Engineer: What surface of the transcriptional activator HlyU, from Rhodospirillales, does this antibody Fv cover?

The target sequence: MSFFSKIFGLSSMDKEKAKPKDEPVMYEGYAIVPSPDKAESGQWRLSGYIKKLGENPDDPEMERFFLRADTFPSREEAVEFTVRKGRQIIDEQGKRLFVDGEPTGRA

The starting Fv: VH: QVQLVQSGAEVKKPGESLKISCKGSGYTFTSNLIGWVRQKPGKGLEWVGIIKPDNSQTRYSPSFQGLVTFSADKSSSTAYLQWSSLQASDTAIYYCARSRVKLLMIIYLVWGQGTTVTVSS VL: QSVLTQPPSASGTPGQRVTISCSGGSSNIGSYGVNWYQQLPATAPKLLIYNNNRRPSGVSDRFSGSKSGTSASLAISGLQSVDEADYFCAAWDYSSGAELFGGGTKLTVL

Co-folded model of the target and the binder:
């Protein structure tokens, strides 16, 4: 459940669901948002988003989804390596990540 | 230019009802949230709650749950805050703010000028 | 209603650097982005800092923000008389399901 949905969302008995699972990591002006995906094996897949917030808070938010085949036995490990991969993608691509100007995409 | 224009000052007695307004212009009203914030005389800011005008979803601060009602009229780009029974402790300035959610925060981007509500017997 | 803790006042002389603290907990500042609002005398609040340390365009680079653990800080360098205002931090709190503001800090420029 996204933070937006949680603002308007559920009863107080869902307090563990209200807690954010993945804190965004700011890196080189981008936000890395880990979002590990559970594979059929029961392990956690490396996946997340790189977000460009724009210079102004009113600017449209843009994002690039990344998914890799790597899997991990715990969600915490998947989050750690997703952040590491996100930094690597930013280091390698930089401004090219958003050059097409589309609101969403893959990386 | 983005503006939020609030209705004029109100002087009321305890037990009376009141509905104050917040009219937005210069932006897409239904693509934004409207937050409500109270400031009692000489005090800080208190969150009253927030409404999504697109579908009228609301979240009230626990301190205001059951005491106030938010509404919005998409056709006039106007949000409303209302009380069914005012108390002296409701005396304050009430701000509306155009709001957006980014990452893990609510940002109050543009604030109205405030509506001063005075409740006294 | 829960509130983030700020000192009630701060002061400095022109040209000095002043910091304003904002203390919370793991369910708010420790989990969510911190915003700062400036309220000049007899005016509505204005967004000053968002997401801990980002400045909107039009906000002087004399203002900076930071966050560490469950605390946030606003710094004002090169203090000017026009900085005399109330300053509020804000963050969401998942424990109460509400936005929390700090109690506010009145900055006086001597």
């Amino acid at each position: 459940m996204s933070f937006f949905s949680k603002i308007f969302g559920l009863s107080s008995m869902d307090k563990e669901k209200a807690k954010p699972k993945d804190e965004p990591v700011m890196y080189e002006g981008y936000a890395i948002v880990p979002s590990p995906d559970k594979a059929e094996s029961g392990q956690w897949r490396l996946s997340g988003y790189i977000k460009k917030l724009g210079e102004n808070p009113d600017d449209p938010e843009m994002e690039r989804f990344f998914l890799r085949a790597d899997t991990f036995p715990s969600r915490e490990e998947a989050v750690e390596f997703t952040v590491r991969k996100g930094r690597q993608i930013i280091d390698e691509q930089g401004k090219r990540l958003f050059v097409d100007g589309e609101p969403t995409g893959r990386a | 230019q983005v503006q939020l224009v609030q209705s004029g000052a109100e002087v009321k007695k305890p037990g009376e009802s009141l509905k104050i307004s917040c009219k937005g212009s210069g932006y897409t009203f239904t693509s934004n949230l409207i937050g409500w914030v109270r400031q009692k005389p000489g005090k800080g800011l208190e969150w009253v709650g927030i409404i999504k005008p697109d579908n009228s979803q609301t979240r009230y601060s626990p301190s205001f749950q059951g005491l106030v009602t938010f509404s919005a009229d998409k056709s006039s780009s106007t949000a409303y805050l209302q009380w069914s029974s005012l108390q002296a402790s409701d005396t304050a300035i009430y701000y509306c703010a155009r709001s957006r959610v980014k990452l893990l925060m609510i940002i109050y981007l543009v604030w109205g000028q405030g509506t001063t509500v005075t409740v006294s017997s | 209603q829960s509130v983030l803790t700020q000192p009630p006042s701060a002061s400095g002389t022109p040209g000095q650097r002043v910091t304003i603290s904002c203390s919370g907990g793991s369910s708010n500042i420790g989990s969510y982005g911190v915003n700062w609002y400036q309220q000049l005398p007899a005016t509505a609040p204005k967004l000053l800092i968002y997401n801990n340390n980002r400045r909107p365009s039009g906000v002087s680079d004399r203002f900076s923000g930071s966050k560490s653990g469950t605390s946030a800080s606003l710094a004002i360098s090169g203090l000017q008389s026009v900085d005399e205002a109330d300053y509020f931090c804000a963050a969401w709190d998942y424990s109460s399901g509400a936005e929390l503001f700090g109690g506010g800090t009145k900055l006086t420029v001597l």

Analyst: It covers a hydrophobic helix face bearing F3, F4, I7 and F8, the stretch from A18 to P24, and an acidic loop from L53 to E61. Every structure and binding effect here is computed, not measured. Binder residues carry HC or LC for heavy or light chain, target residues have no prefix, and numbering is sequential along each chain. Each mutant is compared with the template, the best design so far.

Engineer: Quick check on HC R59A: predicted gain, loss, or wash?

Analyst: A large loss. In CDR-H2, the arginine lies against I7 and hydrogen-bonds to its backbone. Alanine is too short for that and has no side-chain donor, which probably loosens the hold on the helix.

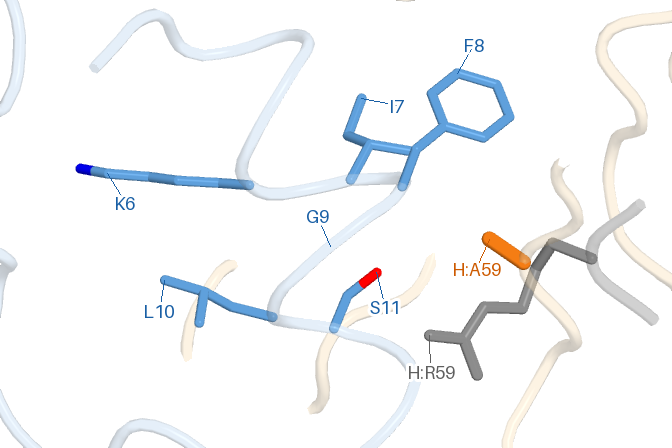
HC R59A near I7 and F8, with the old side chain gray, the new one orange and target residues blue. Throughout, dashed lines are the polar contacts of just the one model drawn; some don't hold up in repeat predictions, and the text doesn't count them.

Engineer: Does LC Y50K reduce predicted affinity?

Analyst: Yes, sharply. This framework tyrosine rests on P57 and hydrogen-bonds to the E55 backbone. The mutant has no reliable placement on the target, so contacts cannot explain why lysine fares badly beside an acidic loop.

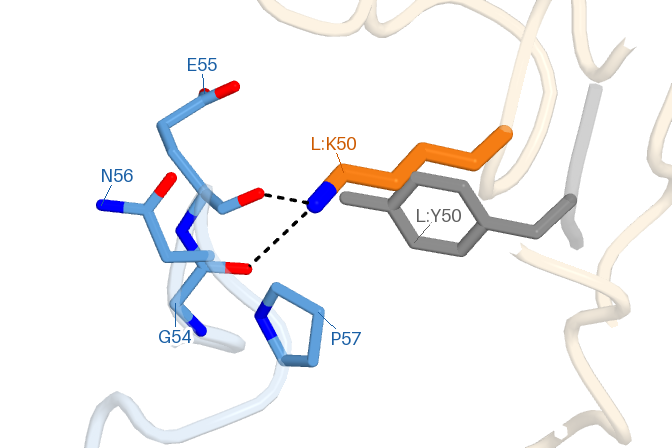
LC Y50K with target residues G54 to P57.

Engineer: Is HC M105W with LC Y50K modelled as stronger or weaker than the template?

Analyst: Much weaker, again with an uncertain binding geometry. The CDR-H3 methionine only grazes F3. Since the lysine swap does badly alone, the tryptophan's effect is unknown.

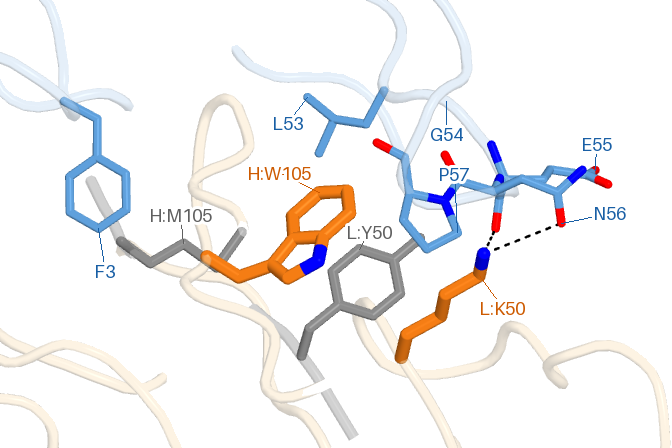
HC M105W and LC Y50K with F3 and L53 to P57.

Engineer: Does LC Y94S hurt predicted binding?

Analyst: Yes, it does. The CDR-L3 ring covers A18, K19 and P20, whereas serine merely brushes E23. Losing that broad surface likely outweighs the new contacts that CDR-H3 makes elsewhere.

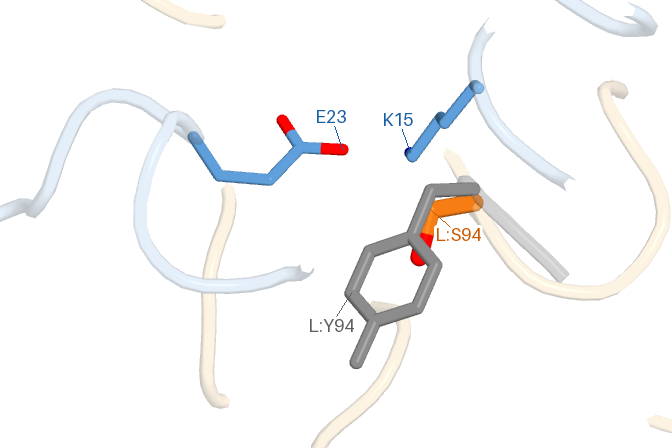
LC Y94S near K15 and E23, with the old binder overlaid on the new pose.

Engineer: How does LC Y32A stack up against the template?

Analyst: Behind it in predicted binding. This CDR-L1 tyrosine bridges F3 and P20 and hydrogen-bonds to the A18 backbone. Alanine keeps no stable contact, suggesting that it takes a large side chain to span these patches.

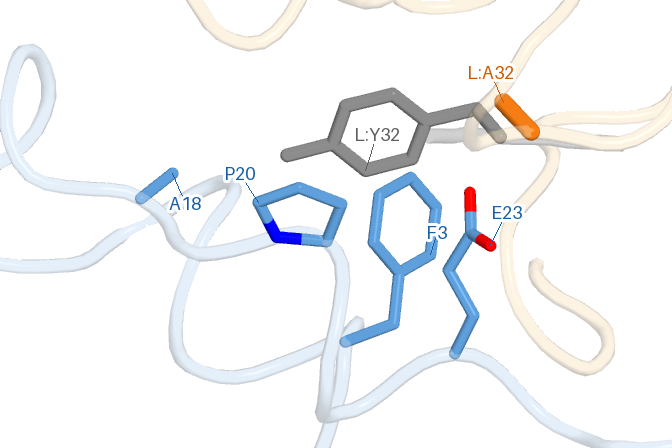
LC Y32A with F3, A18, P20 and E23.

Engineer: HC R100H: gain, loss, or wash?

Analyst: A predicted loss. The CDR-H3 arginine hardly reaches D58, while histidine contacts it and forms a hydrogen bond, so local contacts don't explain the result. The cost may lie elsewhere, as HC K52 leaves F8 and HC L104 leaves F3.

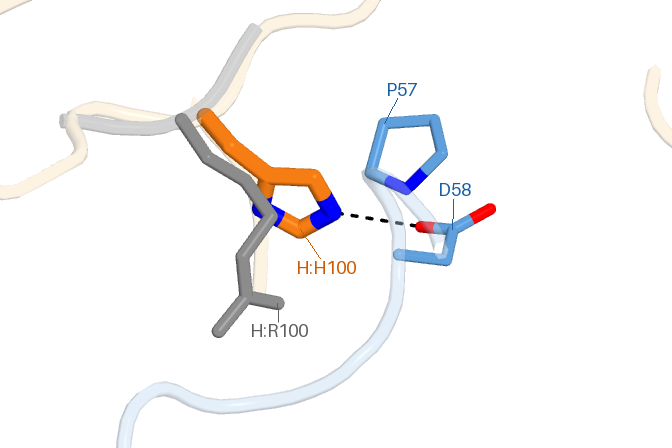
HC R100H beside P57 and D58.

Engineer: Does HC K102Y with LC G30Y lower the expected affinity?

Analyst: Yes, it lowers it. The CDR-H3 lysine hydrogen-bonds to the backbones of L53, P57 and D59. Tyrosine trades those bonds for packing against L53 and E61, while LC Y30 finds no steady partner. An amine plausibly suits those backbone carbonyls better, though neither swap is isolated.

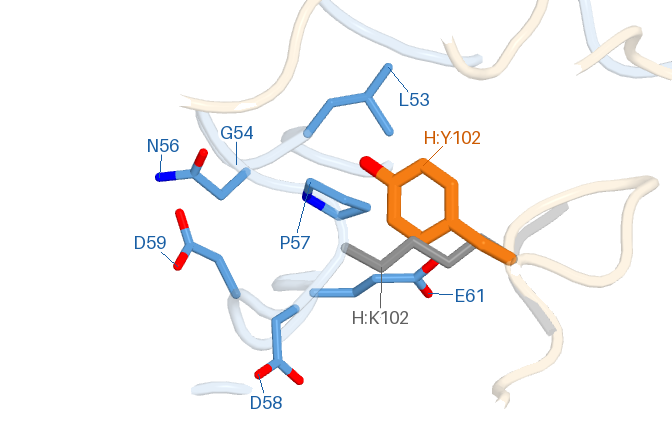
HC K102Y with L53, P57, D59 and E61.

Engineer: Which describes HC L33I with LC R55F, a stronger binder or a weaker one?

Analyst: A far weaker one by prediction, with no trustworthy pose. The CDR-H1 leucine sits against F4 and F8, and the CDR-L2 arginine skims E55. Isoleucine branches nearer the backbone and may fit the rings poorly, but either swap could be responsible.

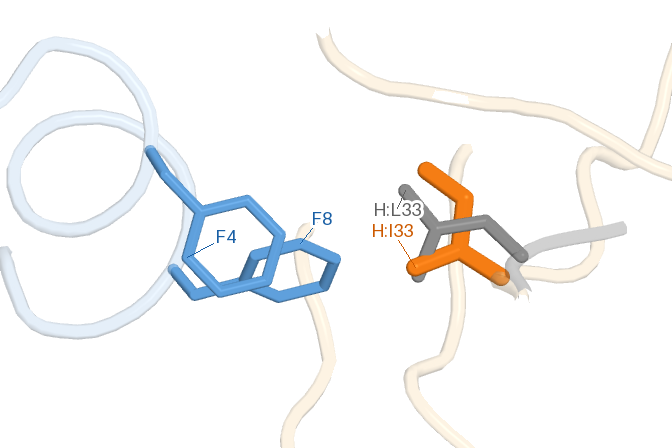
HC L33I beside F4 and F8.

Engineer: Does HC R100K with HC L109P hurt modelled binding?

Analyst: Yes, badly, and no dependable complex emerges. The leucine contacts P57, while the arginine only grazes D58. Lysine keeps the charge, whereas proline restricts the backbone and might distort the base of CDR-H3, though their effects cannot be separated.

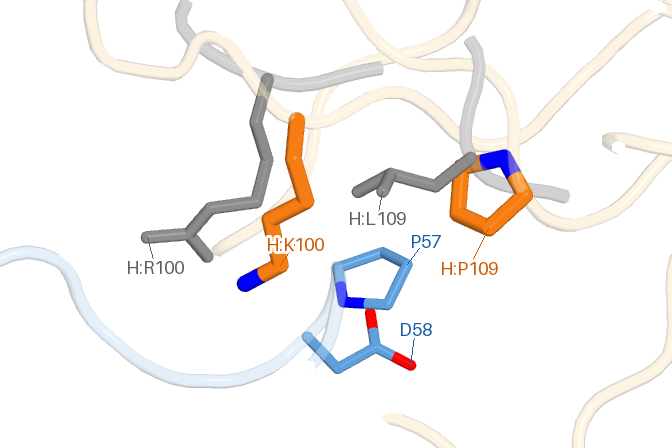
HC R100K and HC L109P with P57 and D58.

Engineer: Where does HC I106Q with LC S31D stand against the template?

Analyst: Far behind in the predictions, with its placement unresolved. The CDR-H3 isoleucine meets F3 and I7, and the CDR-L1 serine meets P20. A polar amide against the hydrophobic helix could be costly, as could a negative charge near E23.

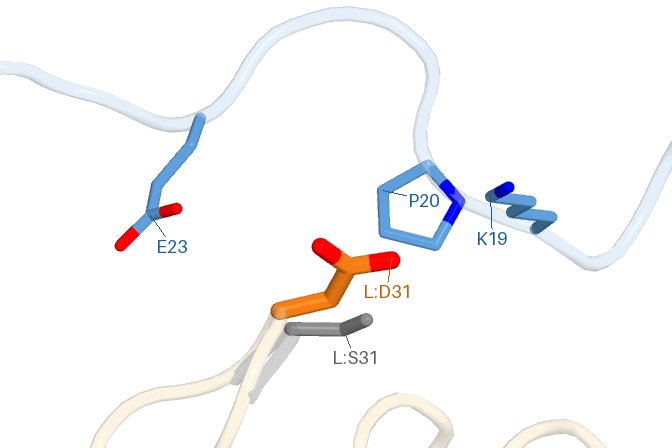
LC S31D near K19, P20 and E23, with the mutant overlaid on the earlier design's pose.

Engineer: Quick check on LC S31G: gain, loss, or wash?

Analyst: A predicted wash, so the template stays. Serine's packing against P20 fades to a light touch on P20 and E23, which suggests this side chain contributes little.

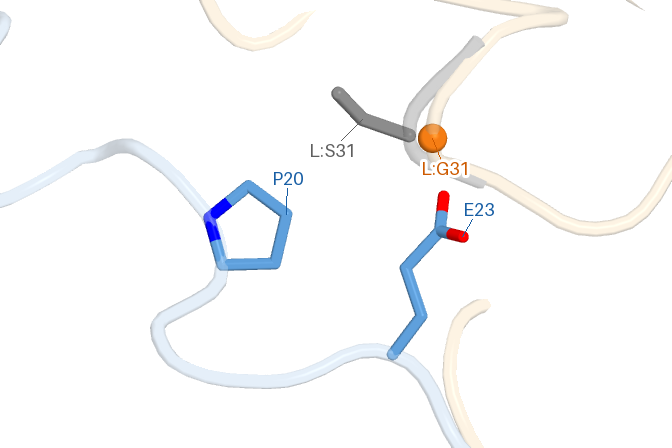
LC S31G beside P20 and E23.

Engineer: Does HC T58F reduce computed affinity?

Analyst: Yes, it does. Both side chains scarcely reach F8 from CDR-H2, so the ring adds no real packing. The effect may be indirect: among other shifts, HC K52 loses F8 and HC L104 loses F3.

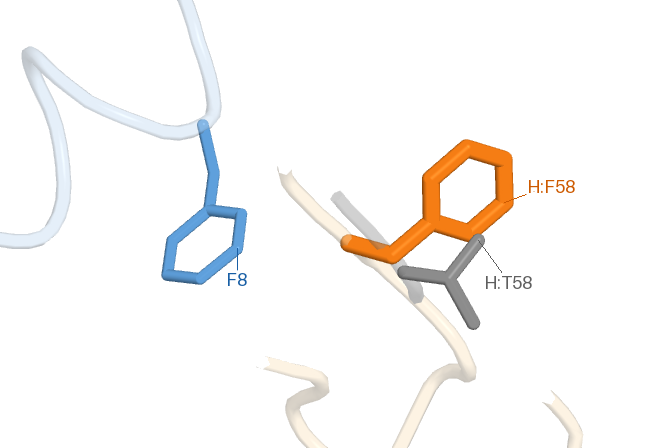
HC T58F near F8.

Engineer: Is HC L33I with HC V101F a stronger or weaker binder?

Analyst: Predicted to be much weaker. Isoleucine gives up the leucine's contacts with F4 and F8. In CDR-H3, valine touches F3 and F4, whereas phenylalanine touches F4, I7 and F8. Both mutants containing HC L33I do very poorly, which casts suspicion on that swap without isolating it.

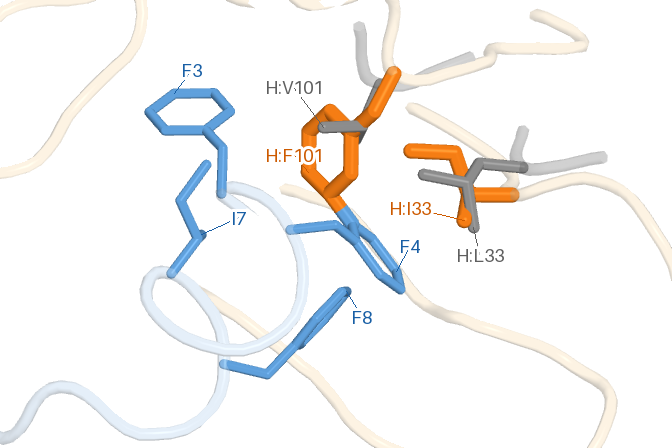
HC L33I and HC V101F with F3, F4, I7 and F8.

Engineer: Does HC L104I with LC R54T hurt predicted binding?

Analyst: Yes, severely. The CDR-H3 leucine spans F3, P20 and P24, while isoleucine meets P24 and M26. The CDR-L2 arginine lies along L53 and hydrogen-bonds to the G54 backbone, while the shorter threonine just brushes E55. Either set of lost contacts could matter.

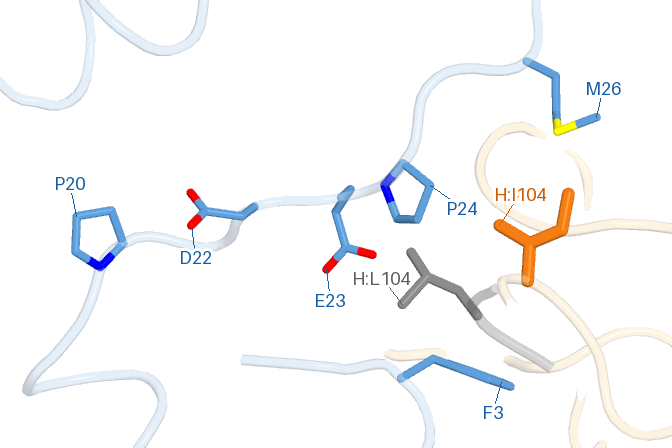
HC L104I with F3, P20, P24 and M26.

Engineer: How does HC L109F stack up against the template?

Analyst: Ahead in predicted binding, so it becomes the template. Leucine contacts P57, and phenylalanine covers both P57 and D58. HC R100 also gains a hydrogen bond to the D58 backbone and packing against D58 and P60. Aromatic rings often pair well with proline, and this one may help seat the loop against CDR-H3.

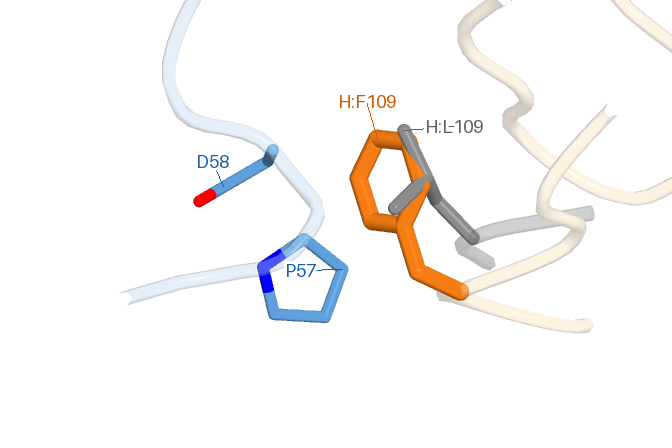
HC L109F beside P57 and D58.

Engineer: HC I51V with LC Y50D on that template: gain, loss, or wash?

Analyst: A predicted gain, and both swaps carry forward. Neither residue at HC position 51 makes steady target contact. Aspartate only grazes P57 where tyrosine rests on it, and HC K102 loses its packing there too, so contacts don't explain the gain. The tyrosine seems dispensable in this setting, but simple charge pairing with an acidic loop would favor lysine over aspartate. Neither swap can take sole credit.

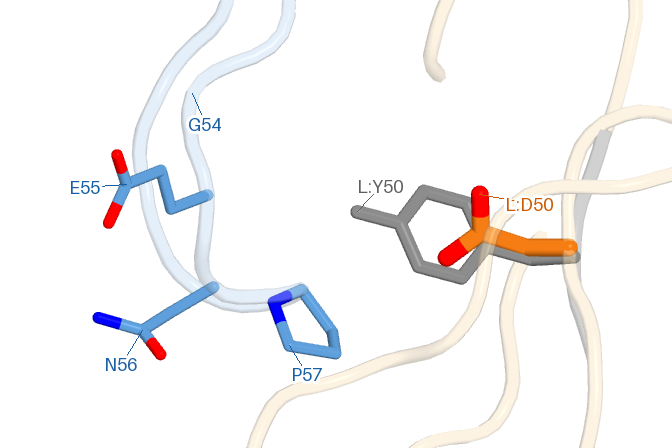
LC Y50D with target residues G54 to P57.

Engineer: Which design is best overall?

Analyst: The one carrying HC I51V, HC L109F and LC Y50D. Its predicted binding is far better than the starting design's, and its interface is modelled with confidence.

Its sequence: VH: QVQLVQSGAEVKKPGESLKISCKGSGYTFTSNLIGWVRQKPGKGLEWVGIVKPDNSQTRYSPSFQGLVTFSADKSSSTAYLQWSSLQASDTAIYYCARSRVKLLMIIYFVWGQGTTVTVSS VL: QSVLTQPPSASGTPGQRVTISCSGGSSNIGSYGVNWYQQLPATAPKLLIDNNNRRPSGVSDRFSGSKSGTSASLAISGLQSVDEADYFCAAWDYSSGAELFGGGTKLTVL

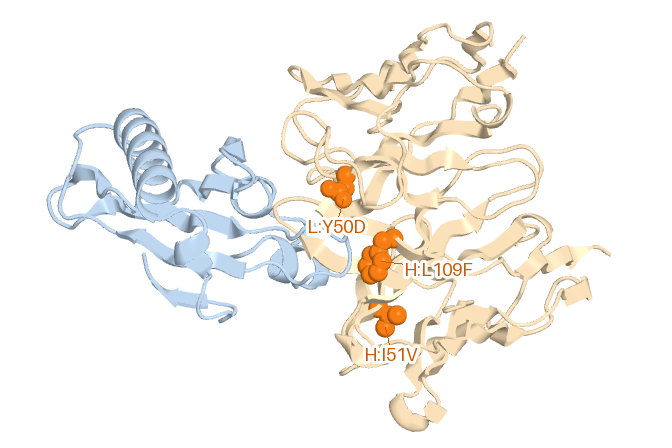
The whole final complex, with the target pale blue, the binder pale orange and side chains that differ from the start as orange spheres.

Engineer: What does this target want from a binder?

Analyst: On the helix, the predictions favor hydrophobic cover from HC L33, HC I50, HC V101, HC I106 and LC W92, with a long hydrogen-bond donor, HC R59, reaching the I7 backbone. Around P20, they favor the rings of LC Y32 and LC Y94 alongside HC L104, while LC S31 tolerates glycine.

At the acidic loop, the favored design pairs HC R98 and HC R100 with D58 through salt bridges, bonds to the backbone through HC K102 and LC R54, and sets the aromatic HC F109 against P57 and D58.

The predictions argue against trimming HC R59, LC Y32 or LC Y94, and against LC Y50K, HC R100H and HC T58F. Paired swaps also suggest, less certainly, avoiding altered leucine branching, polar groups against the hydrophobic helix face, and proline at the base of CDR-H3.